# Swapping Side Chains on a Binder for an Anti-anti-sigma Factor

The target is an anti-anti-sigma factor from Actinomadura, possibly one domain of it: MNTTYTTQGHTDIHPRVVLSVVRRPSFTVAALQGDLDLVTAPALRDGLLALLHPGQRMLVLDLSQLWFCDAAGISALISVWHRALALGVSMRLASPRSHVARILVDAVLEHGLRTYSTLPRALQQPLPPALEPAAV
The starting binder, the first parent sequence, is a 90-residue miniprotein: MTRDEAIAEAERVLREAIDAGSDDFSVTPPGAPPGAVVRVRIPAELPDGPVIREKLAIVPGEAAEQLAEIARDVLEQLRREMREELRRRR

Predicted complex (target, then binder):
């Protein structure tokens, strides 16, 4: 009997989603890579929530490498958006792939979560005007 | 290797590679189903101000024995991205 020893390739196990963040004093860019679904959404939501603070002006999510997003993923993004709104942080989505953009349509229409075709366009949009104090 | 041992090894890899406090990295279970979250954070001072680069990777429970390798890869990706940013700003 011939015993053939075959070394299989290493298991290509990768993170299901990676969040890559650049935090600057006036804005934060968070790039999502991978799949946003029922398994990954709670941890990703918590990671994004941790990026929000009251002195921040803008959070931009770069979705160009988000390959999959379902209803659980959308709910996570909406949860982060509600918190951003409560803190006065402008949250913007950039570069969703076409199938992700289709799933986002309801979130845009129902909640006003702004989506842009490119990251530079998302960064160039003006911030909402601050509420001016009432005259004495 | 148990899951707790895999987490401890990943934390050892990150601690040895990053001379930093506990806030600069973590390896935590995300809950049920079991898995891990690898987080690495590197602050830097750039000419136009301070910046923090951070990477968070969600690792499935079936990959727990590879956590140290994944943590090493996350750190290397983050370092590579920082080197590229510094080079672009020259």
């Amino acid at each position: 009997m011939n015993t053939t020893y075959t070394t299989q390739g290493h298991t290509d196990i990768h993170p299901r989603v990676v969040l890559s963040v650049v935090r600057r004093p006036s804005f934060t860019v968070a790039a999502l890579q991978g799949d946003l679904d029922l398994v990954t959404a709670p941890a990703l939501r918590d990671g994004l929530l941790a990026l929000l603070h009251p002195g921040q002006r803008m959070l931009v999510l770069d979705l160009s490498q988000l390959w999959f997003c379902d209803a659980a993923g959308i709910s996570a993004l909406i949860s982060v958006w509600h918190r951003a709104l409560a803190l006065g942080v402008s949250m913007r989505l950039a570069s969703p792939r076409s199938h992700v953009a289709r799933i986002l349509v309801d979130a845009v229409l129902e909640h006003g979560l702004r989506t842009y075709s490119t990251l530079p366009r998302a960064l160039q949009q003006p911030l909402p005007p601050a509420l001016e104090p009432a005259a004495v | 290797m148990t899951r707790d041992e895999a987490i401890a090894e990943a934390e050892r890899v990150l601690r040895e590679a990053i001379d930093a406090g506990s806030d600069d990295f973590s390896v935590t279970p995300p809950g049920a189903p079991p898995g891990a979250v690898v987080r690495v954070r590197i602050p830097a001072e750039l000419p136009d101000g301070p910046v923090i680069r951070e990477k968070l990777a969600i690792v499935p429970g079936e990959a727990a024995e590879q956590l140290a390798e994944i943590a090493r890869d996350v750190l290397e990706q983050l370092r590579r991205e920082m080197r590229e940013e510094l080079r672009r700003r020259r």

Nothing here is measured at the bench: the structures and every effect on binding are predictions.

## E54M/R89Y

**Problem:** Glu54, on the binder's third strand, pairs backbone to backbone with the target's Val21 and lies against it. Arg89, on the second helix, sits near the target's Arg24, like charge beside like. Tell me whether E54M/R89Y is predicted to leave the binder binding better or worse than the parent sequence.

**Solution:** Much worse, by prediction. The model no longer places this mutant with confidence, so its new contacts can't be read. Perhaps losing Glu54's negative charge hurts beside an arginine-rich strand. The parent sequence stays as it was, as it does whenever a mutant is predicted to do worse.

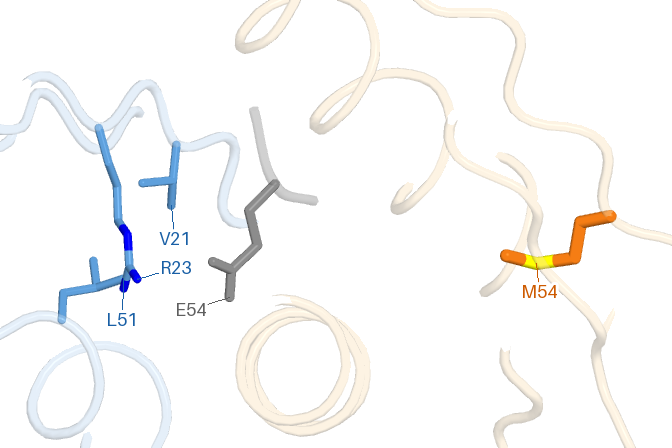
Close-up of E54M laid onto the parent pose, with the old side chain gray, the new one orange, and the target's Val21, Arg23 and Leu51 blue. These views use one predicted model apiece and draw its polar contacts as dashes; the discussion ignores those that don't recur across predictions.

## D48R/V51S/K55R

**Problem:** The binder's Asp48, in a loop, only grazes the target's Arg24, and Val51 rests on that same arginine. Lys55 lies along the target's Val18 and hydrogen-bonds to Ser20. What's D48R/V51S/K55R likely to do to predicted binding?

**Solution:** Likely diminish it, and severely. No trustworthy pose remains. One suspect is D48R, which puts a positive charge near the target's Arg24, but the three swaps can't be separated here.

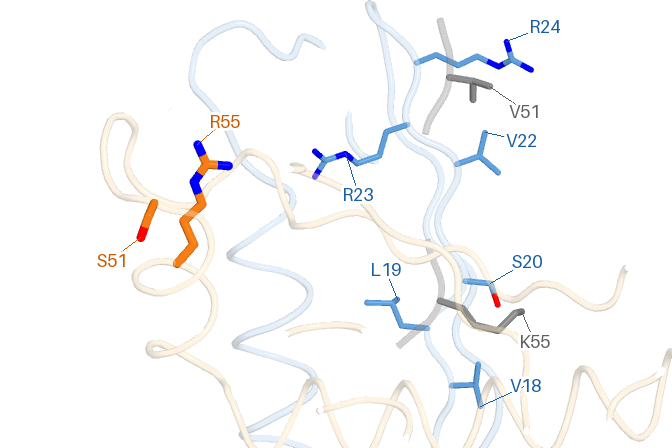
Close-up of K55R and V51S laid onto the parent pose, with the target's Val18, Ser20, Val22 and Arg24 among the residues drawn.

## E54F/Q66V

**Problem:** Glu54 returns, with its backbone pairing to the target's Val21. Gln66, in a binder loop, leans on the target's Ile13. Does the E54F/Q66V mutant bind the target more tightly, by prediction, than the parent sequence does?

**Solution:** No, far less tightly, the model expects. The interface can't be placed reliably. Phenylalanine is large and uncharged, so here too the negative charge near the target's arginines is gone, which may matter.

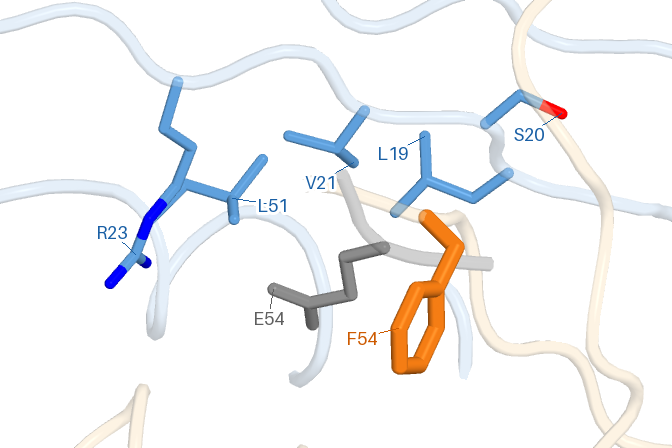
Close-up of E54F laid onto the parent pose, with the target's Leu19, Ser20, Val21, Arg23 and Leu51.

## P50G/E62L

**Problem:** Pro50, on the third strand, sits against the target's Pro25. Glu62, in a loop, just brushes the target's Ile13. Would P50G/E62L disrupt predicted binding?

**Solution:** Yes, binding is predicted to be weaker, though the pose holds. Leu62 now rests firmly on Ile13, and the binder's Val59 reaches the target's Pro15. Gly50 keeps only faint contact with Arg23, Arg24 and Pro25, plausibly because glycine has no side chain to offer. The added contacts elsewhere don't rescue the mutant.

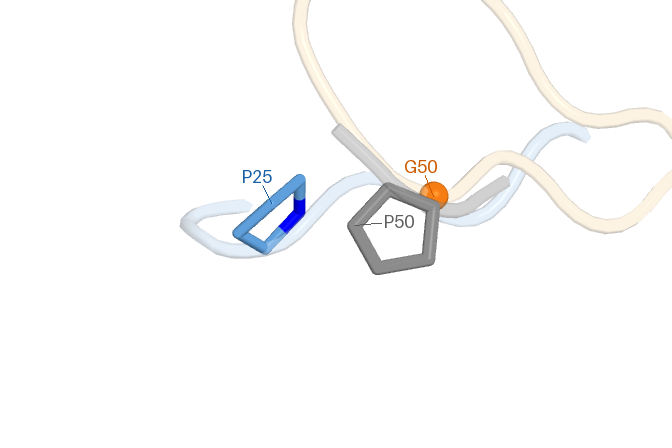
Close-up of P50G beside the target's Pro25.

## V51I/E81W

**Problem:** Val51 covers the target's Arg24. Glu81, on the second helix, has no steady contact with the target. Tell me whether V51I/E81W is predicted to bind better or worse than the parent sequence.

**Solution:** Worse, the model predicts. Ile51 touches the target's Val22 as well as Arg24, and Trp81 settles on Ser20. Yet the salt bridge between the binder's Glu85 and the target's Arg24 disappears. That lost charge pairing may outweigh the new contacts.

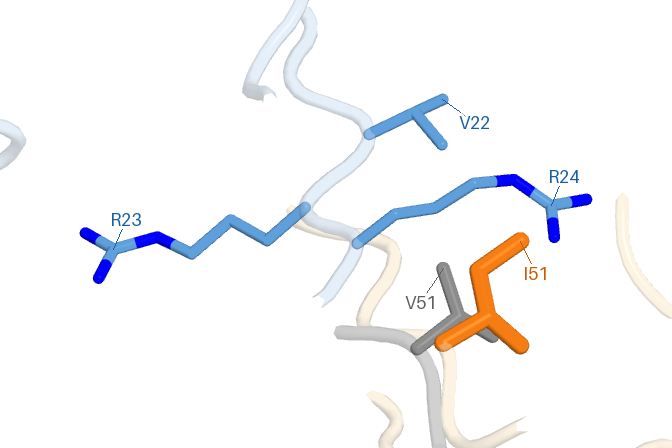
Close-up of V51I near the target's Val22, Arg23 and Arg24.

## I52W/I58T

**Problem:** Ile52 pairs through its backbone with the target's Arg23 and rests on it. Ile58, further along the same strand, pairs with Arg16 and Val17, and also meets the target's Thr40, Ala43 and Leu44. What's I52W/I58T likely to do to predicted binding?

**Solution:** Likely diminish it greatly. The model loses confidence in the complex. Threonine is smaller and more polar than isoleucine, a poor trade beside Val17, Ala43 and Leu44, though the tryptophan may share the blame.

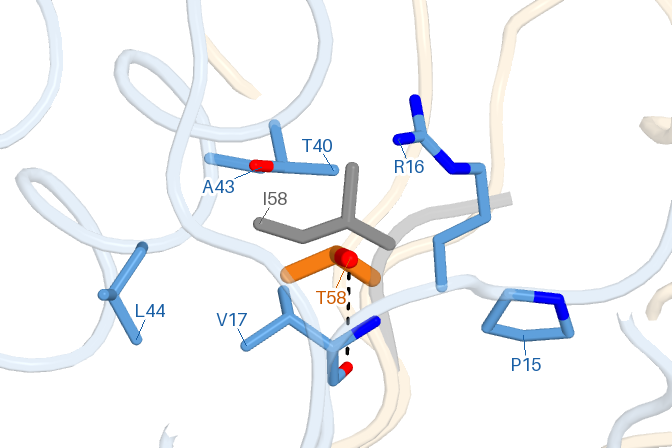
Close-up of I58T with the target's Pro15, Arg16, Val17, Thr40, Ala43 and Leu44.

## V37A/I52Q/L56Y

**Problem:** Val37, on the binder's second strand, lightly meets the target's Ala43. Ile52 holds its place at Arg23, and Leu56 pairs backbone to backbone with the target's Leu19. Does the V37A/I52Q/L56Y mutant bind more tightly, by prediction, than the parent sequence does?

**Solution:** No, much less tightly, by the model's reckoning, with no dependable pose. All three swaps trade a hydrophobic side chain for a smaller or more polar one, which may cost greasy contact. Which swap does the harm stays unknown.

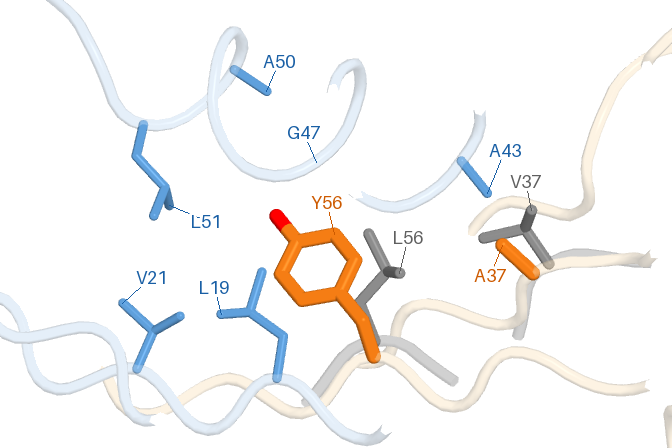
Close-up of L56Y and V37A with the target's Leu19, Val21, Ala43, Gly47, Ala50 and Leu51.

## A57L/P60L

**Problem:** Ala57, on the third strand, touches the target's Pro15. Pro60, in the loop after it, lies on Arg16. Would A57L/P60L disrupt predicted binding?

**Solution:** Yes, binding is predicted to be badly disrupted, and no contacts can be read with confidence. Leucine is much bulkier than alanine, so crowding near Pro15 is one possible cause. P60L could equally be at fault.

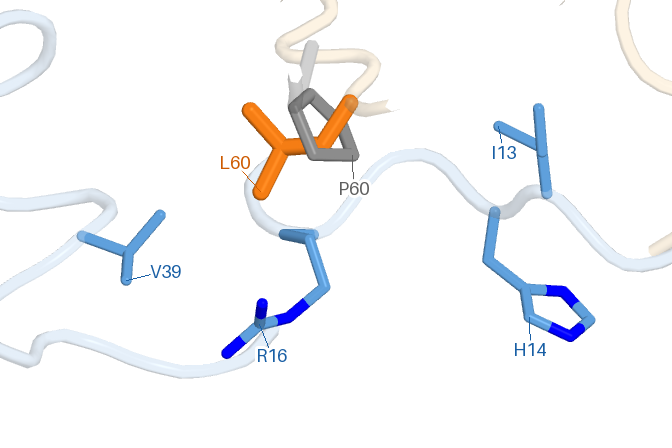
Close-up of P60L with the target's Ile13, His14, Arg16 and Val39.

## D48Y/K55S

**Problem:** Asp48 grazes the target's Arg24, while Lys55 spans Val18 and Ser20. Tell me whether D48Y/K55S is predicted to bind better or worse than the parent sequence.

**Solution:** Much worse, according to the model, which finds no settled pose. Serine is short and uncharged, so it probably can't do lysine's work along Val18. D48Y also removes a negative charge near an arginine.

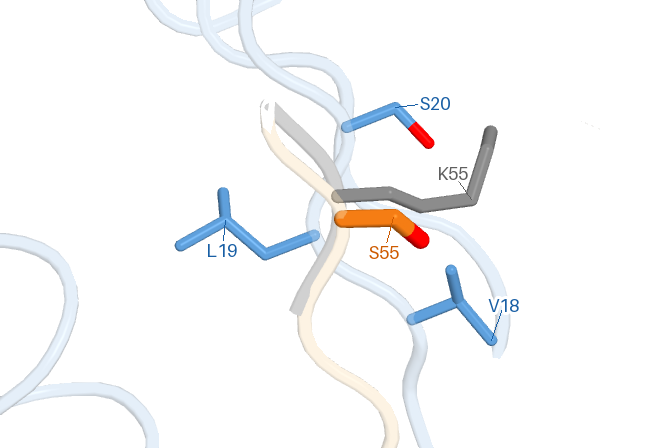
Close-up of K55S with the target's Val18, Leu19 and Ser20.

## I58K/E85D

**Problem:** Ile58 sits among the target's Val17, Thr40, Ala43 and Leu44. Glu85, on the second helix, forms a salt bridge with Arg24. What's I58K/E85D likely to do to predicted binding?

**Solution:** Likely diminish it sharply. The predicted complex is too uncertain to interpret. I58K puts a charge into a largely hydrophobic spot, a likely penalty. E85D keeps its charge on a shorter side chain, and its share is unclear.

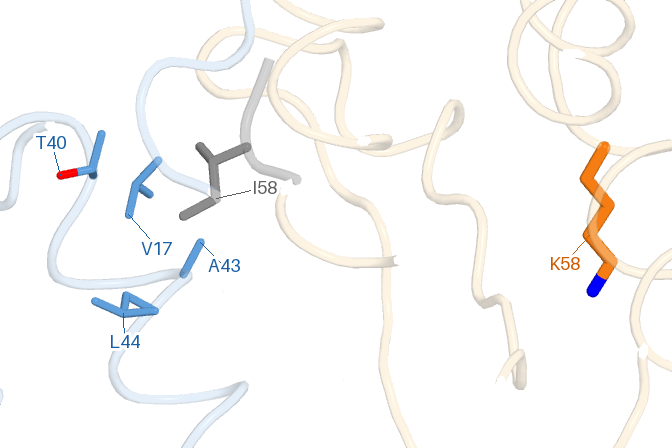
Close-up of I58K laid onto the parent pose, with the target's Val17, Thr40, Ala43 and Leu44.

## K55G/A63L

**Problem:** Lys55 keeps its contacts with the target's Val18 and Ser20. Ala63, in a loop, touches Ile13. Does the K55G/A63L mutant bind more tightly, by prediction, than the parent sequence does?

**Solution:** No, far less tightly, the prediction says, and the pose is lost. Glycine removes the whole lysine side chain, which may leave Val18 uncovered. A63L is untested alone.

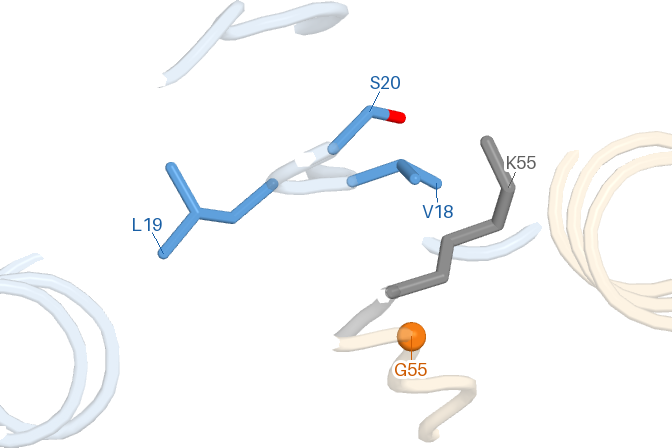
Close-up of K55G laid onto the parent pose, with the target's Val18, Leu19 and Ser20.

## E54R/Q66S

**Problem:** Glu54 still pairs with the target's Val21, and Gln66 still leans on Ile13. Would E54R/Q66S disrupt predicted binding?

**Solution:** Yes, severe disruption is predicted, with no reliable contacts left. E54R reverses the charge, and a positive side chain near the target's Arg23 probably meets repulsion.

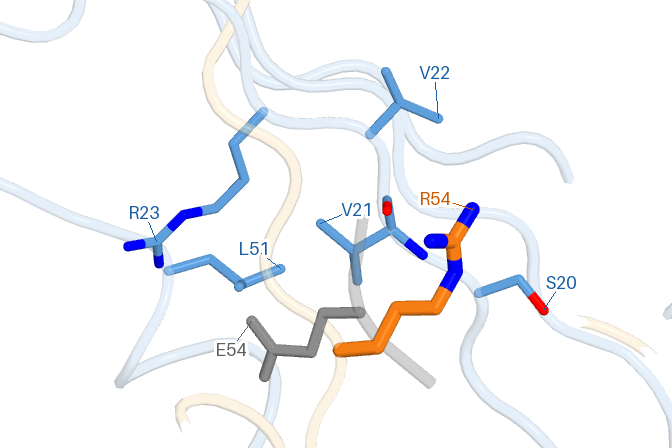
Close-up of E54R laid onto the parent pose, with the target's Ser20, Val21, Val22, Arg23 and Leu51.

## K55Y/I58A

**Problem:** Lys55 works at the target's Val18 and Ser20, Ile58 at Val17, Thr40, Ala43 and Leu44. Tell me whether K55Y/I58A is predicted to bind better or worse than the parent sequence.

**Solution:** Much worse, in the model's estimate, and the binder can't be placed securely. Alanine is far smaller than isoleucine and would likely fill less of that hydrophobic spot. Tyrosine also gives up lysine's charge, so both swaps are suspects.

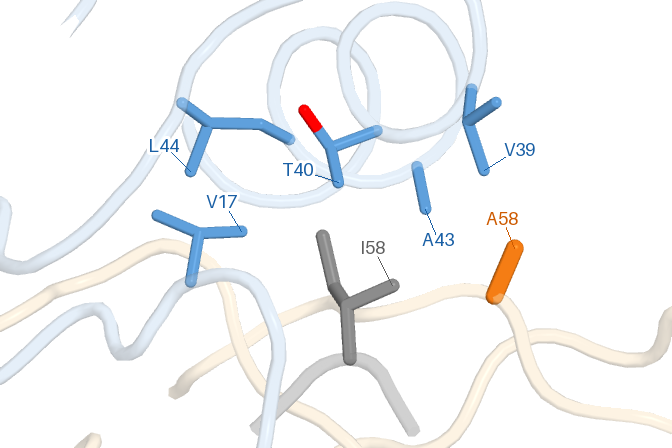
Close-up of I58A laid onto the parent pose, with the target's Val17, Val39, Thr40, Ala43 and Leu44.

## D23E/K55R

**Problem:** Asp23, in a binder loop, has no steady contact with the target. Lys55 lies along Val18 and hydrogen-bonds to Ser20. What's D23E/K55R likely to do to predicted binding?

**Solution:** Likely enhance it. Arg55 keeps both of lysine's contacts, and Glu23 still touches nothing steadily. Arginine preserves the positive charge, which may explain why this position tolerates it, but the contacts don't show where the gain comes from. Glu23 and Arg55 join the parent sequence.

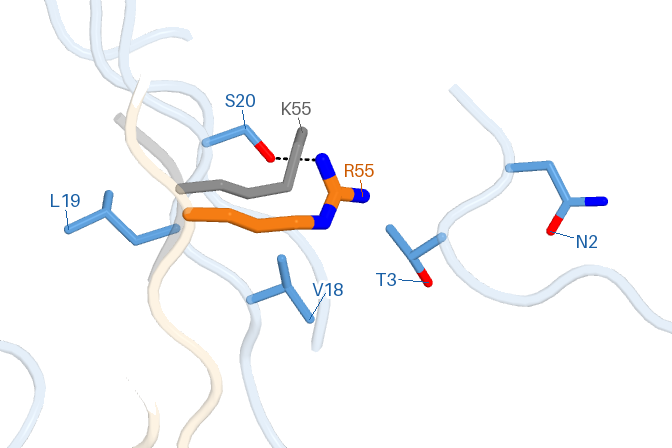
Close-up of K55R with the target's Asn2, Thr3, Val18, Leu19 and Ser20.

## D24E/A57V

**Problem:** Asp24, at the first strand, has no steady contact with the target. Ala57 touches Pro15. Does the D24E/A57V mutant bind more tightly, by prediction, than the new parent sequence does?

**Solution:** Yes, more tightly, the model predicts. Val57 meets the target's Val18 as well as Pro15, and this extra hydrophobic contact may help. A salt bridge between the binder's Asp48 and Arg24 is lost along the way. Glu24 makes no steady contact, though its effect isn't isolated. Both swaps carry forward.

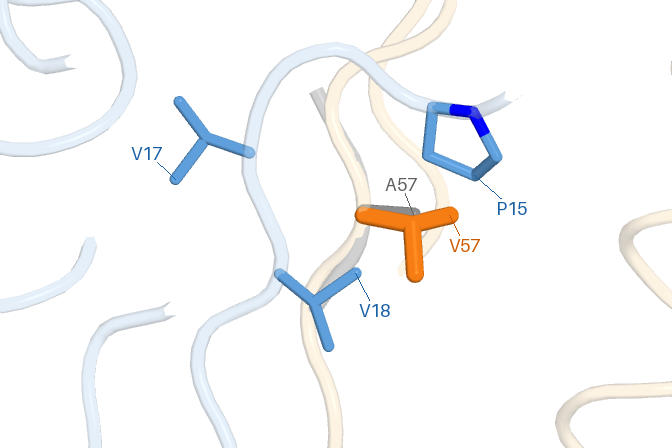
Close-up of A57V with the target's Pro15, Val17 and Val18.

## I42V/L46F/P50L

**Problem:** Ile42, on the second strand, has no steady contact with the target. Leu46, in a loop, grazes Arg24, and Pro50 sits on Pro25. Would I42V/L46F/P50L disrupt predicted binding?

**Solution:** No, it is predicted to enhance binding. Oddly, contacts thin out: Leu50 only skims Arg23, Arg24 and Pro25, Phe46 touches nothing steadily, and Val51 lets go of Arg24. The contacts don't explain the gain. All three swaps enter the parent sequence.

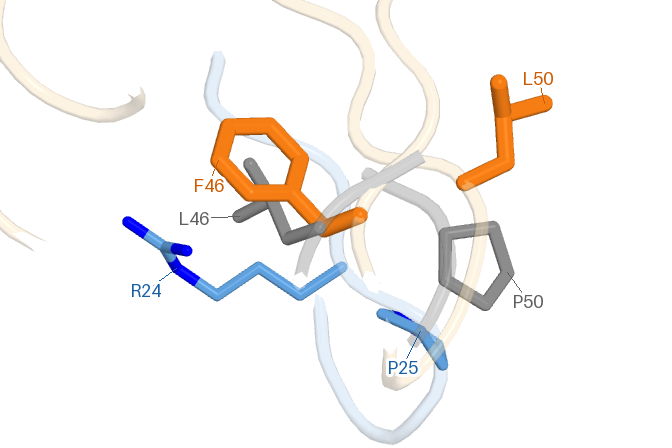
Close-up of P50L and L46F with the target's Arg24 and Pro25.

## I52L/R55E

**Problem:** Ile52 pairs with the target's Arg23, and Arg55 holds Val18 and Ser20. Tell me whether I52L/R55E is predicted to bind better or worse than the parent sequence.

**Solution:** Much worse, the model predicts, with no confident placement. I52L is a mild change of shape, while R55E reverses a charge, so the glutamate looks the likelier culprit.

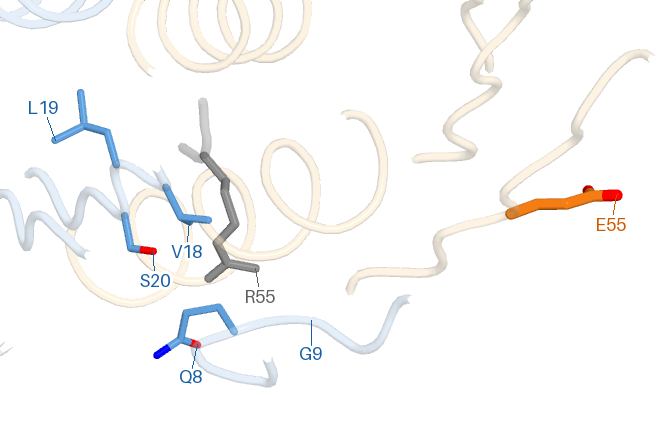
Close-up of R55E laid onto the parent pose, with the target's Gln8, Gly9, Val18, Leu19 and Ser20.

## I52V/E54T

**Problem:** Ile52 and Glu54 pair through their backbones with the target's Arg23 and Val21, and rest on them. What's I52V/E54T likely to do to predicted binding?

**Solution:** Likely diminish it strongly. Yet Val52 and Thr54 keep those contacts, and Val51 regains Arg24. The contacts don't explain the drop; losing Glu54's negative charge near arginines is one possibility.

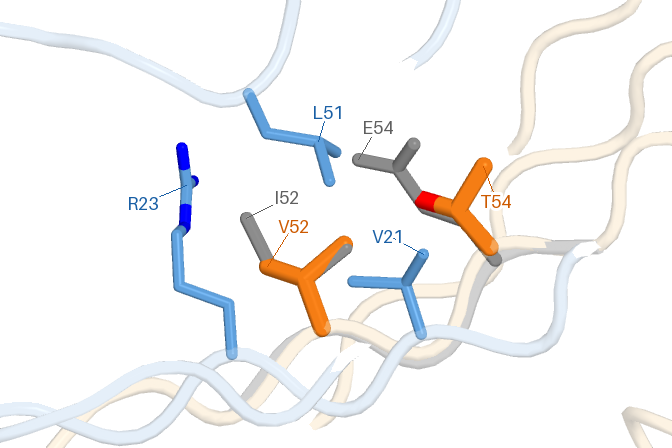
Close-up of E54T and I52V with the target's Val21, Arg23 and Leu51.

## The Final Design

The best design overall is the I42V/L46F/P50L mutant, which also carries D23E, K55R, D24E and A57V. It is predicted to bind much better than the starting binder, in a confident pose: MTRDEAIAEAERVLREAIDAGSEEFSVTPPGAPPGAVVRVRVPAEFPDGLVIRERLVIVPGEAAEQLAEIARDVLEQLRREMREELRRRR

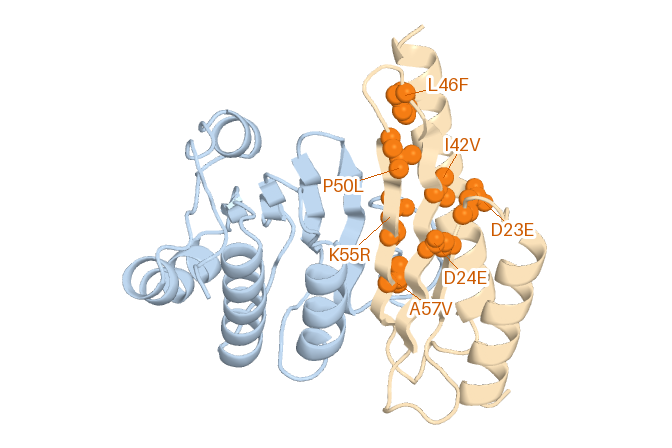
The whole final complex, target pale blue and binder pale orange, with the side chains that differ from the start as orange spheres.

## What This Target Wants from a Binder

The predictions favor a binder whose third strand pairs with the target's strand from Arg16 to Arg23. Residues 52, 54, 56 and 58 supply the backbone pairing, but their side chains seem to matter too.

Position 58 favors isoleucine among Val17, Thr40 and Ala43; threonine, lysine and alanine all appear in much weaker mutants. Position 52 also favors isoleucine, and position 54 glutamate, since every replacement tried there comes with a steep predicted loss. Position 55 favors a long, positive side chain: arginine serves well, while serine, glycine, tyrosine and glutamate do not. Position 57 accepts valine, but leucine appears only in a failing pair. At position 50, leucine sits in a improved mutant and glycine in a weaker one.

On the second helix, Glu85 is worth keeping for its salt bridge with Arg24. Around Ile13, the predictions give no reason to replace Ala63 or Gln66.

What to avoid is extra positive charge near the target's arginines, and polar or shrunken side chains at position 58. Most of these swaps are tested in company, so each lesson is a leaning rather than a proof.